Researcher: The target is a DUF1249 domain-containing protein from a Gammaproteobacteria bacterium.

Target sequence: MQSNYQFKLLNFNHLMQLYETNYCMIIRLLREKSMNKKPTSIKFSNHTLHYEPVSESKYTSIFKLYYKYWNDSSCNGEYHIKPHLIFTLYKDAKILDVQSLSQHQKFEDSINNKIKINLSIFKWLKSIISKPYIFQ

Starting antibody Fv: VH: DVQLKQSGPGLVQPSQSLSITCTVSGFSLTSYAVHWVRQSPGKGLEWLGVIESNGRTYYNAAFISRLTISKDNSKSQVFFKMNSLQANDTGIYYCGRDGDDLVIDYWGQGTSVTVSS VL: DIQMTQTTSSLSASLGDRVTISCRASQDVLMDANWYQQKPDGTVKLLIYYAFVLQSGVPSRFSGSGSGTDYSLTISNLEQEDIATYFCQQGYRYPWTFGGGTKLEIK

Modeller: All structures and binding changes here are computed, reflecting how a structure predictor rates each variant's interface, and none is measured.

Researcher: Numbering each chain sequentially, with H: for heavy, L: for light and no prefix for the target, the first step is L:Tyr49 to Trp. This framework tyrosine has no steady target contact. What happens?

Modeller: The variant ranks about level with the start, which remains the running best. The tryptophan reaches Leu119 and Lys123, but the pose shifts and neighbouring L:Tyr50 leaves Lys123 for Leu18 and Thr21. The larger ring may be trading contacts more than adding them.

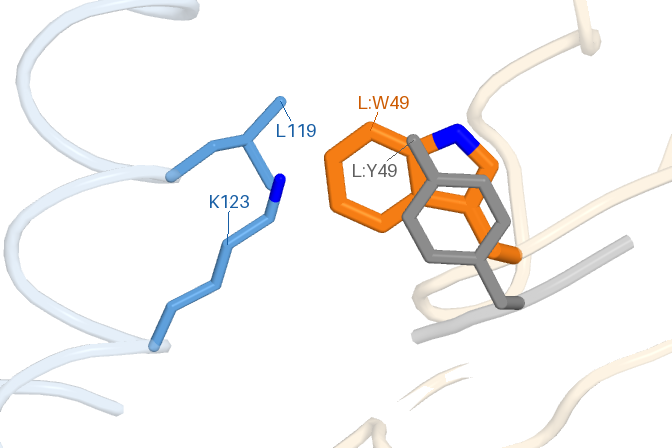
L:Tyr49 to Trp near Leu119 and Lys123, with the old side chain gray, the new one orange and target residues blue. Only one of the repeated predictions is pictured each time, with dashes for its possible hydrogen bonds; the text follows the consensus of the predictions, so the two can differ.

Researcher: What about L:Phe52 to Ser? The phenylalanine, in CDR-L2, rests against His14 and Leu18.

Modeller: Predicted affinity falls sharply, and the replacement is dropped. There is no reliable pose to read contacts from. Serine is small and polar, so it probably leaves bare the helical surface that the ring covered.

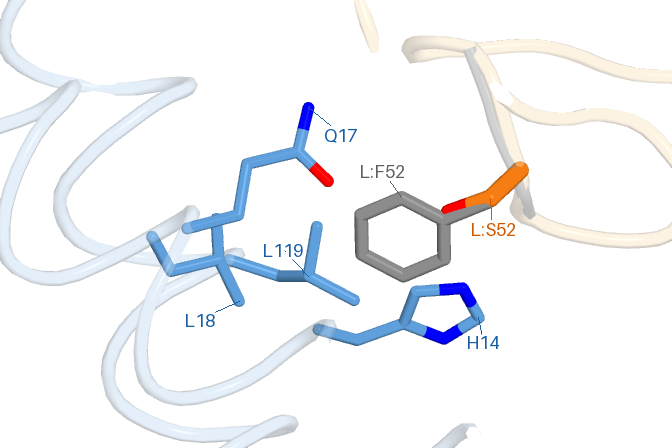
L:Phe52 to Ser, laid onto the earlier pose, with His14, Gln17, Leu18 and Leu119.

Researcher: In CDR-L1, L:Leu30 lies against Cys24 and Met25. How does L:Leu30 to Lys fare?

Modeller: It ranks lower, so leucine stays. The lysine only grazes Thr21 and Phe122 and no longer covers Cys24 and Met25. Those sulfur-bearing side chains form a largely nonpolar patch, likely a poor setting for a long, positively charged residue.

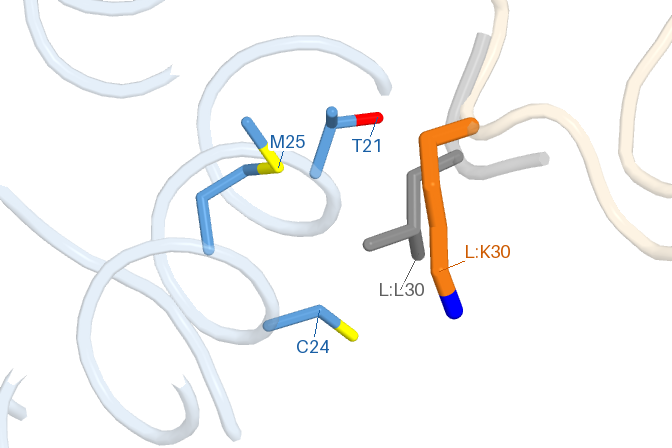
L:Leu30 to Lys, with Thr21, Cys24 and Met25.

Researcher: Back at the ring that touches His14 and Leu18, what does L:Phe52 to Met do?

Modeller: The predicted effect is strongly negative, and phenylalanine is kept. Again the complex cannot be placed with confidence. Methionine is hydrophobic and fairly large, so those properties alone seem insufficient. Together with serine, this suggests that the flat, rigid aromatic shape matters.

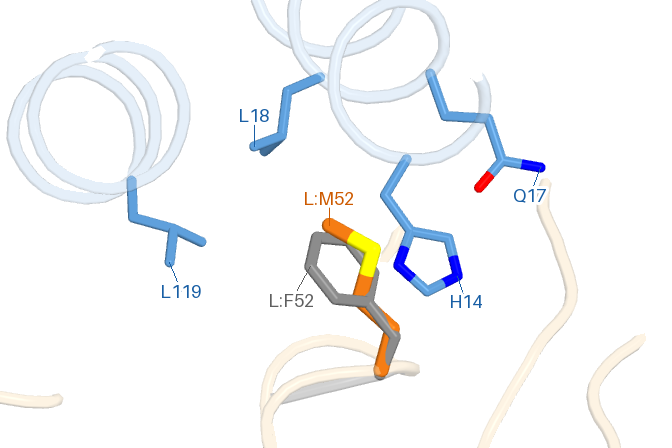
L:Phe52 to Met, with His14, Gln17, Leu18 and Leu119.

Researcher: H:Tyr58, in CDR-H2, leans on Pro132 in a target loop. What comes of H:Tyr58 to Gln?

Modeller: Predicted affinity is essentially unchanged, and the start is still the running best. Glutamine gives up the proline contact and hydrogen-bonds to the backbone of Ser130. Elsewhere, L:Tyr50 again moves toward Leu18 and Thr21, while L:Leu30 loses Met25 and L:Tyr92 loses its hydrogen bond to Arg28. This edge of the site appears to accept either ring packing or a polar contact.

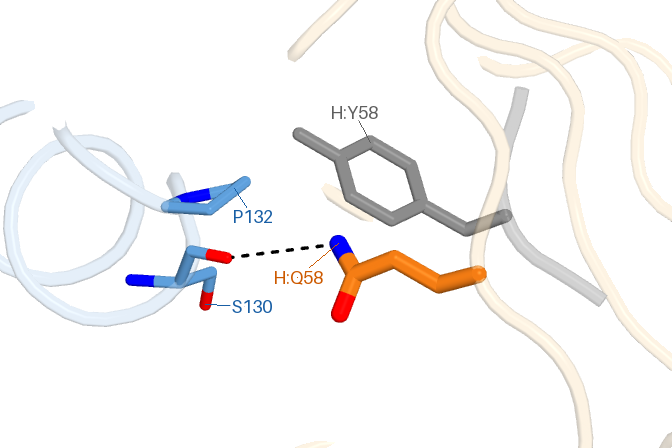
H:Tyr58 to Gln, with Ser130 and Pro132.

Researcher: This step combines L:Leu30 to Ile with L:Tyr92 to Val. The leucine covers Cys24 and Met25, and the CDR-L3 tyrosine lies along Arg28 and hydrogen-bonds to it. What is the result?

Modeller: The modelled interaction gets much weaker, and neither replacement is kept. No dependable pose emerges. Isoleucine branches closer to the backbone and might fit the patch less well, while valine offers arginine no polar partner. Since they change together, neither can be singled out.

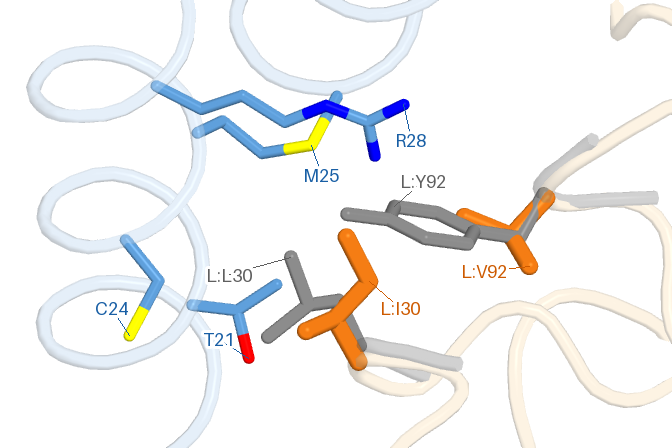
L:Leu30 to Ile and L:Tyr92 to Val, with Thr21, Cys24, Met25 and Arg28.

Researcher: And L:Met31 to Ser? That CDR-L1 methionine touches Gln17, Leu18 and Thr21.

Modeller: This is expected to enhance affinity, and it becomes the running best. Serine sits against Gln17 and hydrogen-bonds to it, and the backbone of L:Leu30 gains a hydrogen bond to Thr21. A small polar residue plausibly lets the loop settle against these polar helix residues. L:Tyr50 also takes up Leu18 and Thr21, but it does that in variants with no gain, so that shift alone is an unlikely explanation.

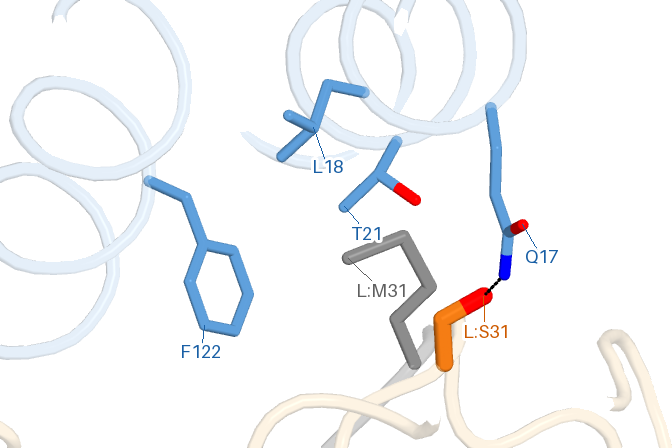
L:Met31 to Ser, with Gln17, Leu18, Thr21 and Phe122.

Researcher: With L:Ser31 in place, the next step is L:Tyr92 to Asp, at the ring that contacts and hydrogen-bonds to Arg28. How does it compare?

Modeller: Predicted affinity rises, so the running best now carries both L:Ser31 and L:Asp92. The aspartate forms a salt bridge with Arg28. In addition, H:Leu102 picks up Lys123 and L:Tyr49 reaches Leu119. An opposite charge likely suits the arginine better than a neutral ring does, especially as the binder's own L:Arg93 places a positive charge close by.

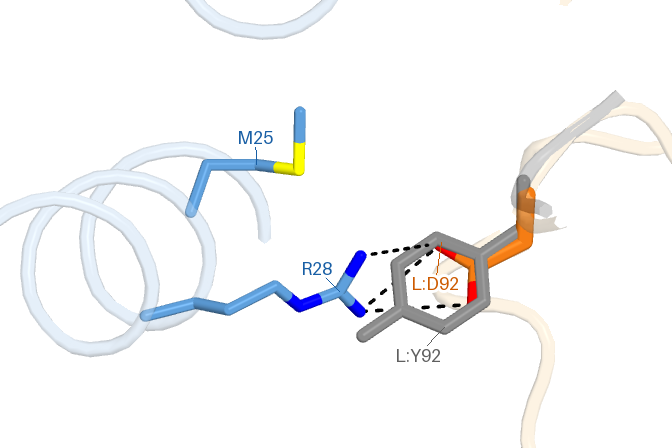
L:Tyr92 to Asp, with Met25 and Arg28.

Researcher: L:Asp32, in CDR-L1, touches Phe122 and forms a salt bridge with Lys126. What about L:Asp32 to Leu?

Modeller: It ranks far lower and is set aside. Leucine lies against both Phe122 and Lys126 but cannot pair with the lysine's charge. The pose shifts, and although L:Asp92 now bridges to Lys126, the backbone hydrogen bonds from H:Leu102 to Lys126 and from L:Leu30 to Thr21 disappear. The original salt bridge seems to help hold the surrounding loops in register.

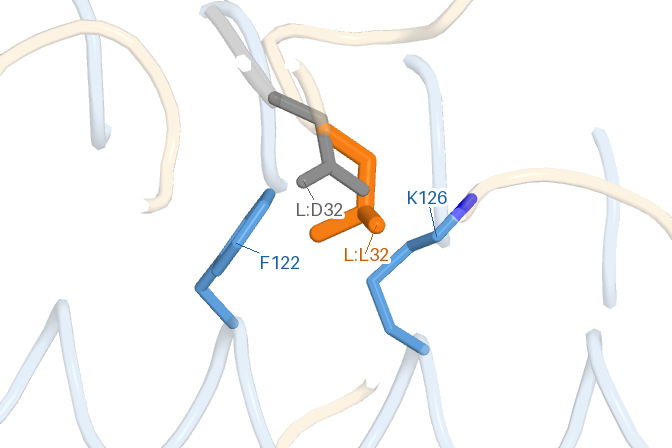
L:Asp32 to Leu, with Phe122 and Lys126.

Researcher: L:Leu30 now has a backbone hydrogen bond to Thr21 as well as its contacts with Cys24 and Met25. What does L:Leu30 to Asn give?

Modeller: The predicted effect is neutral, and the running best keeps leucine. Asparagine retains the backbone bond, nestles against Thr21 and adds a hydrogen bond to that residue's backbone. This may compensate for leaving Cys24 and Met25. The position therefore need not be hydrophobic, although the longer, charged lysine fares poorly in the starting design.

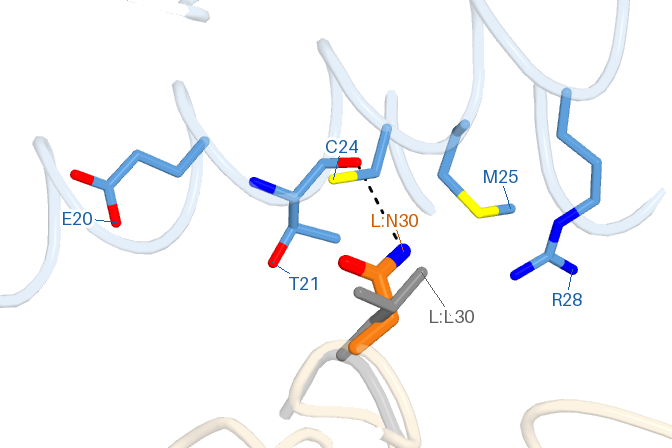
L:Leu30 to Asn, with Glu20, Thr21, Cys24, Met25 and Arg28.

Researcher: Next, L:Phe52 to Gln comes with L:Trp96 to Glu. The phenylalanine currently touches His14 and Gln17, and the CDR-L3 tryptophan only brushes Lys126. How does the pair do?

Modeller: It is expected to reduce affinity greatly, so both original residues stay. The pose is too uncertain to interpret. Losing the L:Phe52 ring could be enough, given the serine and methionine results. However, the tryptophan is at a position that commonly supports heavy and light chain pairing, so a charge there might also hurt.

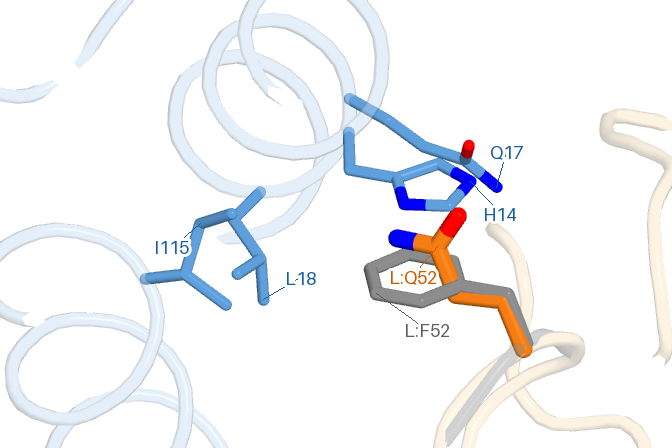
L:Phe52 to Gln, laid onto the earlier pose, with His14, Gln17, Leu18 and Ile115.

Researcher: In the running best, H:Asp101 of CDR-H3 makes only glancing contact with Lys126. What follows from H:Asp101 to Phe?

Modeller: The modelled interaction is about as strong as before, and aspartate stays. The ring settles on Leu119 and Lys123, and its backbone hydrogen-bonds to Lys126, while the backbone of H:Asp100 bonds to Lys123. But H:Leu102 loses Lys123 and L:Tyr49 loses Leu119. The phenylalanine apparently takes over surface that other binder residues already cover.

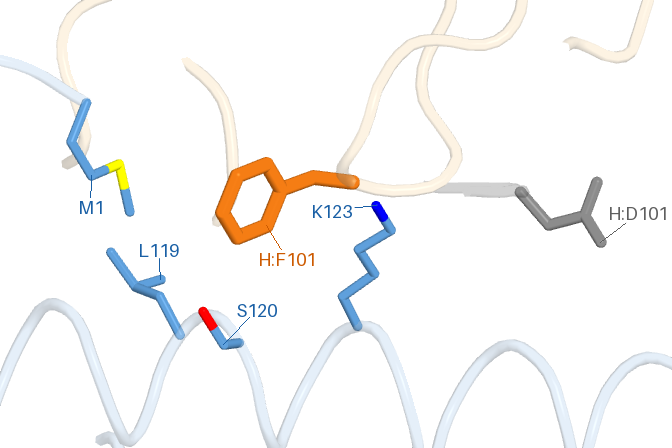
H:Asp101 to Phe, with the old binder laid onto the new pose, showing Met1, Leu119, Ser120 and Lys123.

Researcher: And H:Asn54 to Ile? This CDR-H2 asparagine has no consistent contact with the target.

Modeller: The ranking hardly moves, and the replacement is not carried forward. Isoleucine finds no steady partner either, so the position probably lies too far out for its added hydrophobic surface to matter.

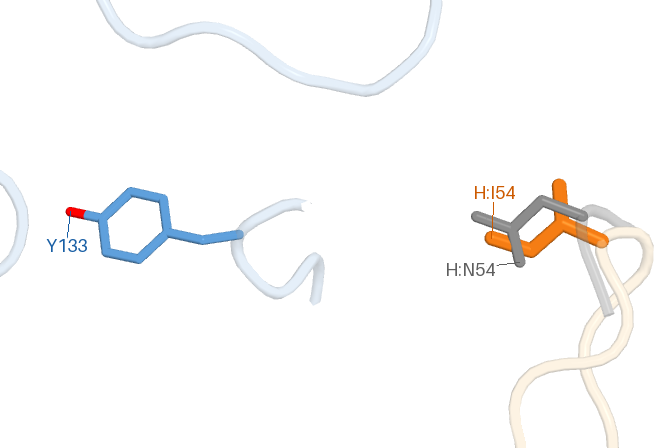
H:Asn54 to Ile, with Tyr133.

Researcher: This step pairs H:Asp98 to Leu with L:Tyr49 to Trp. The CDR-H3 aspartate has no steady target contact, and the tyrosine now touches Leu119. What is predicted?

Modeller: The effect is predicted to be positive, and both replacements join the running best. Tryptophan spans Leu119 and Lys123, and framework L:Ser67 comes against Gln17. H:Leu98 stays out of steady contact, so any role it has is presumably indirect. Tryptophan alone makes no difference in the starting design, so the gain could come from the leucine, from the pair, or from tryptophan fitting better alongside L:Ser31 and L:Asp92.

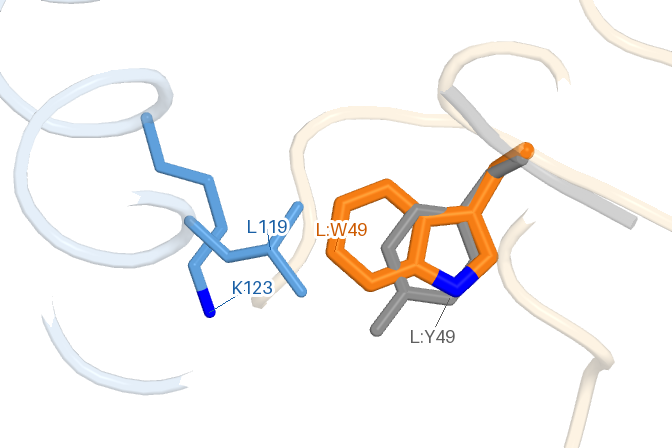
L:Tyr49 to Trp, with Leu119 and Lys123.

Researcher: What about L:Asp32 to Phe? The aspartate still touches Phe122 and pairs with Lys126.

Modeller: Predicted affinity falls, and aspartate is retained. The ring contacts Phe122 and Lys126, and L:Asp92 gains a salt bridge and a backbone hydrogen bond to that lysine, but H:Leu102 loses its own backbone bond to it. As with leucine, nonpolar packing seems unable to substitute for the negative charge, even when another aspartate steps in.

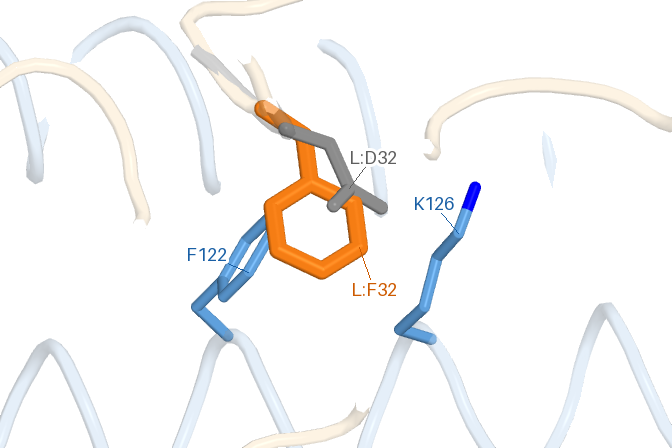
L:Asp32 to Phe, with Phe122 and Lys126.

Researcher: Which design comes out best overall?

Modeller: The one carrying L:Met31 to Ser, L:Tyr92 to Asp, H:Asp98 to Leu and L:Tyr49 to Trp. It ranks far higher than the start, and its predicted interface is confident.

Final sequence: VH: DVQLKQSGPGLVQPSQSLSITCTVSGFSLTSYAVHWVRQSPGKGLEWLGVIESNGRTYYNAAFISRLTISKDNSKSQVFFKMNSLQANDTGIYYCGRLGDDLVIDYWGQGTSVTVSS VL: DIQMTQTTSSLSASLGDRVTISCRASQDVLSDANWYQQKPDGTVKLLIWYAFVLQSGVPSRFSGSGSGTDYSLTISNLEQEDIATYFCQQGDRYPWTFGGGTKLEIK

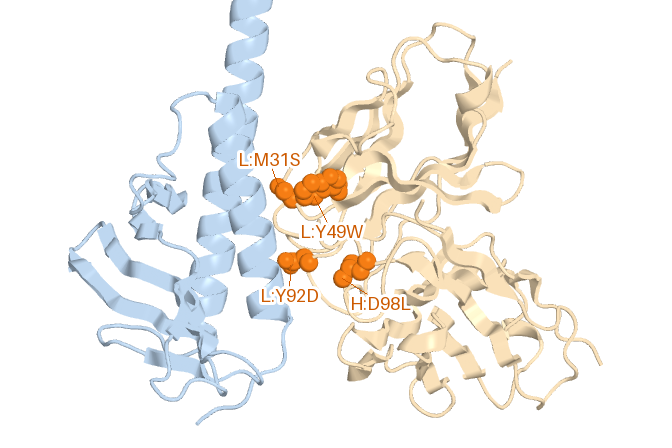
The whole final complex, with the target pale blue, the binder pale orange and side chains that differ from the start as orange spheres.

Researcher: So what does this target want from a binder?

Modeller: The predictions favor a binder that covers two helical stretches, His14 to Arg28 and Leu119 to Ser130, mainly with its light chain. Along the first, they favor an aromatic ring at L:52 against His14, a small polar residue at L:31 for Gln17, and an acid at L:92 facing Arg28. L:30 accepts leucine or asparagine, with its backbone bonded to Thr21.

Along the second, they favor an acid at L:32 paired with Lys126. L:Tyr50 spans both stretches, and H:Leu102 lies across Lys123, Lys126 and Ser127, though neither is varied here. Tryptophan at L:49, over Leu119 and Lys123, is favored in combination with H:Leu98. H:Asp101 forms a salt bridge with Lys123 in the final model, but that position tolerates replacement in an earlier design, as do H:54 and H:58.

The predictions argue against losing the ring at L:52, making L:32 hydrophobic, putting lysine at L:30, or combining L:Ile30 with L:Val92. New contacts also appear to bring little when they only displace those of a neighbour.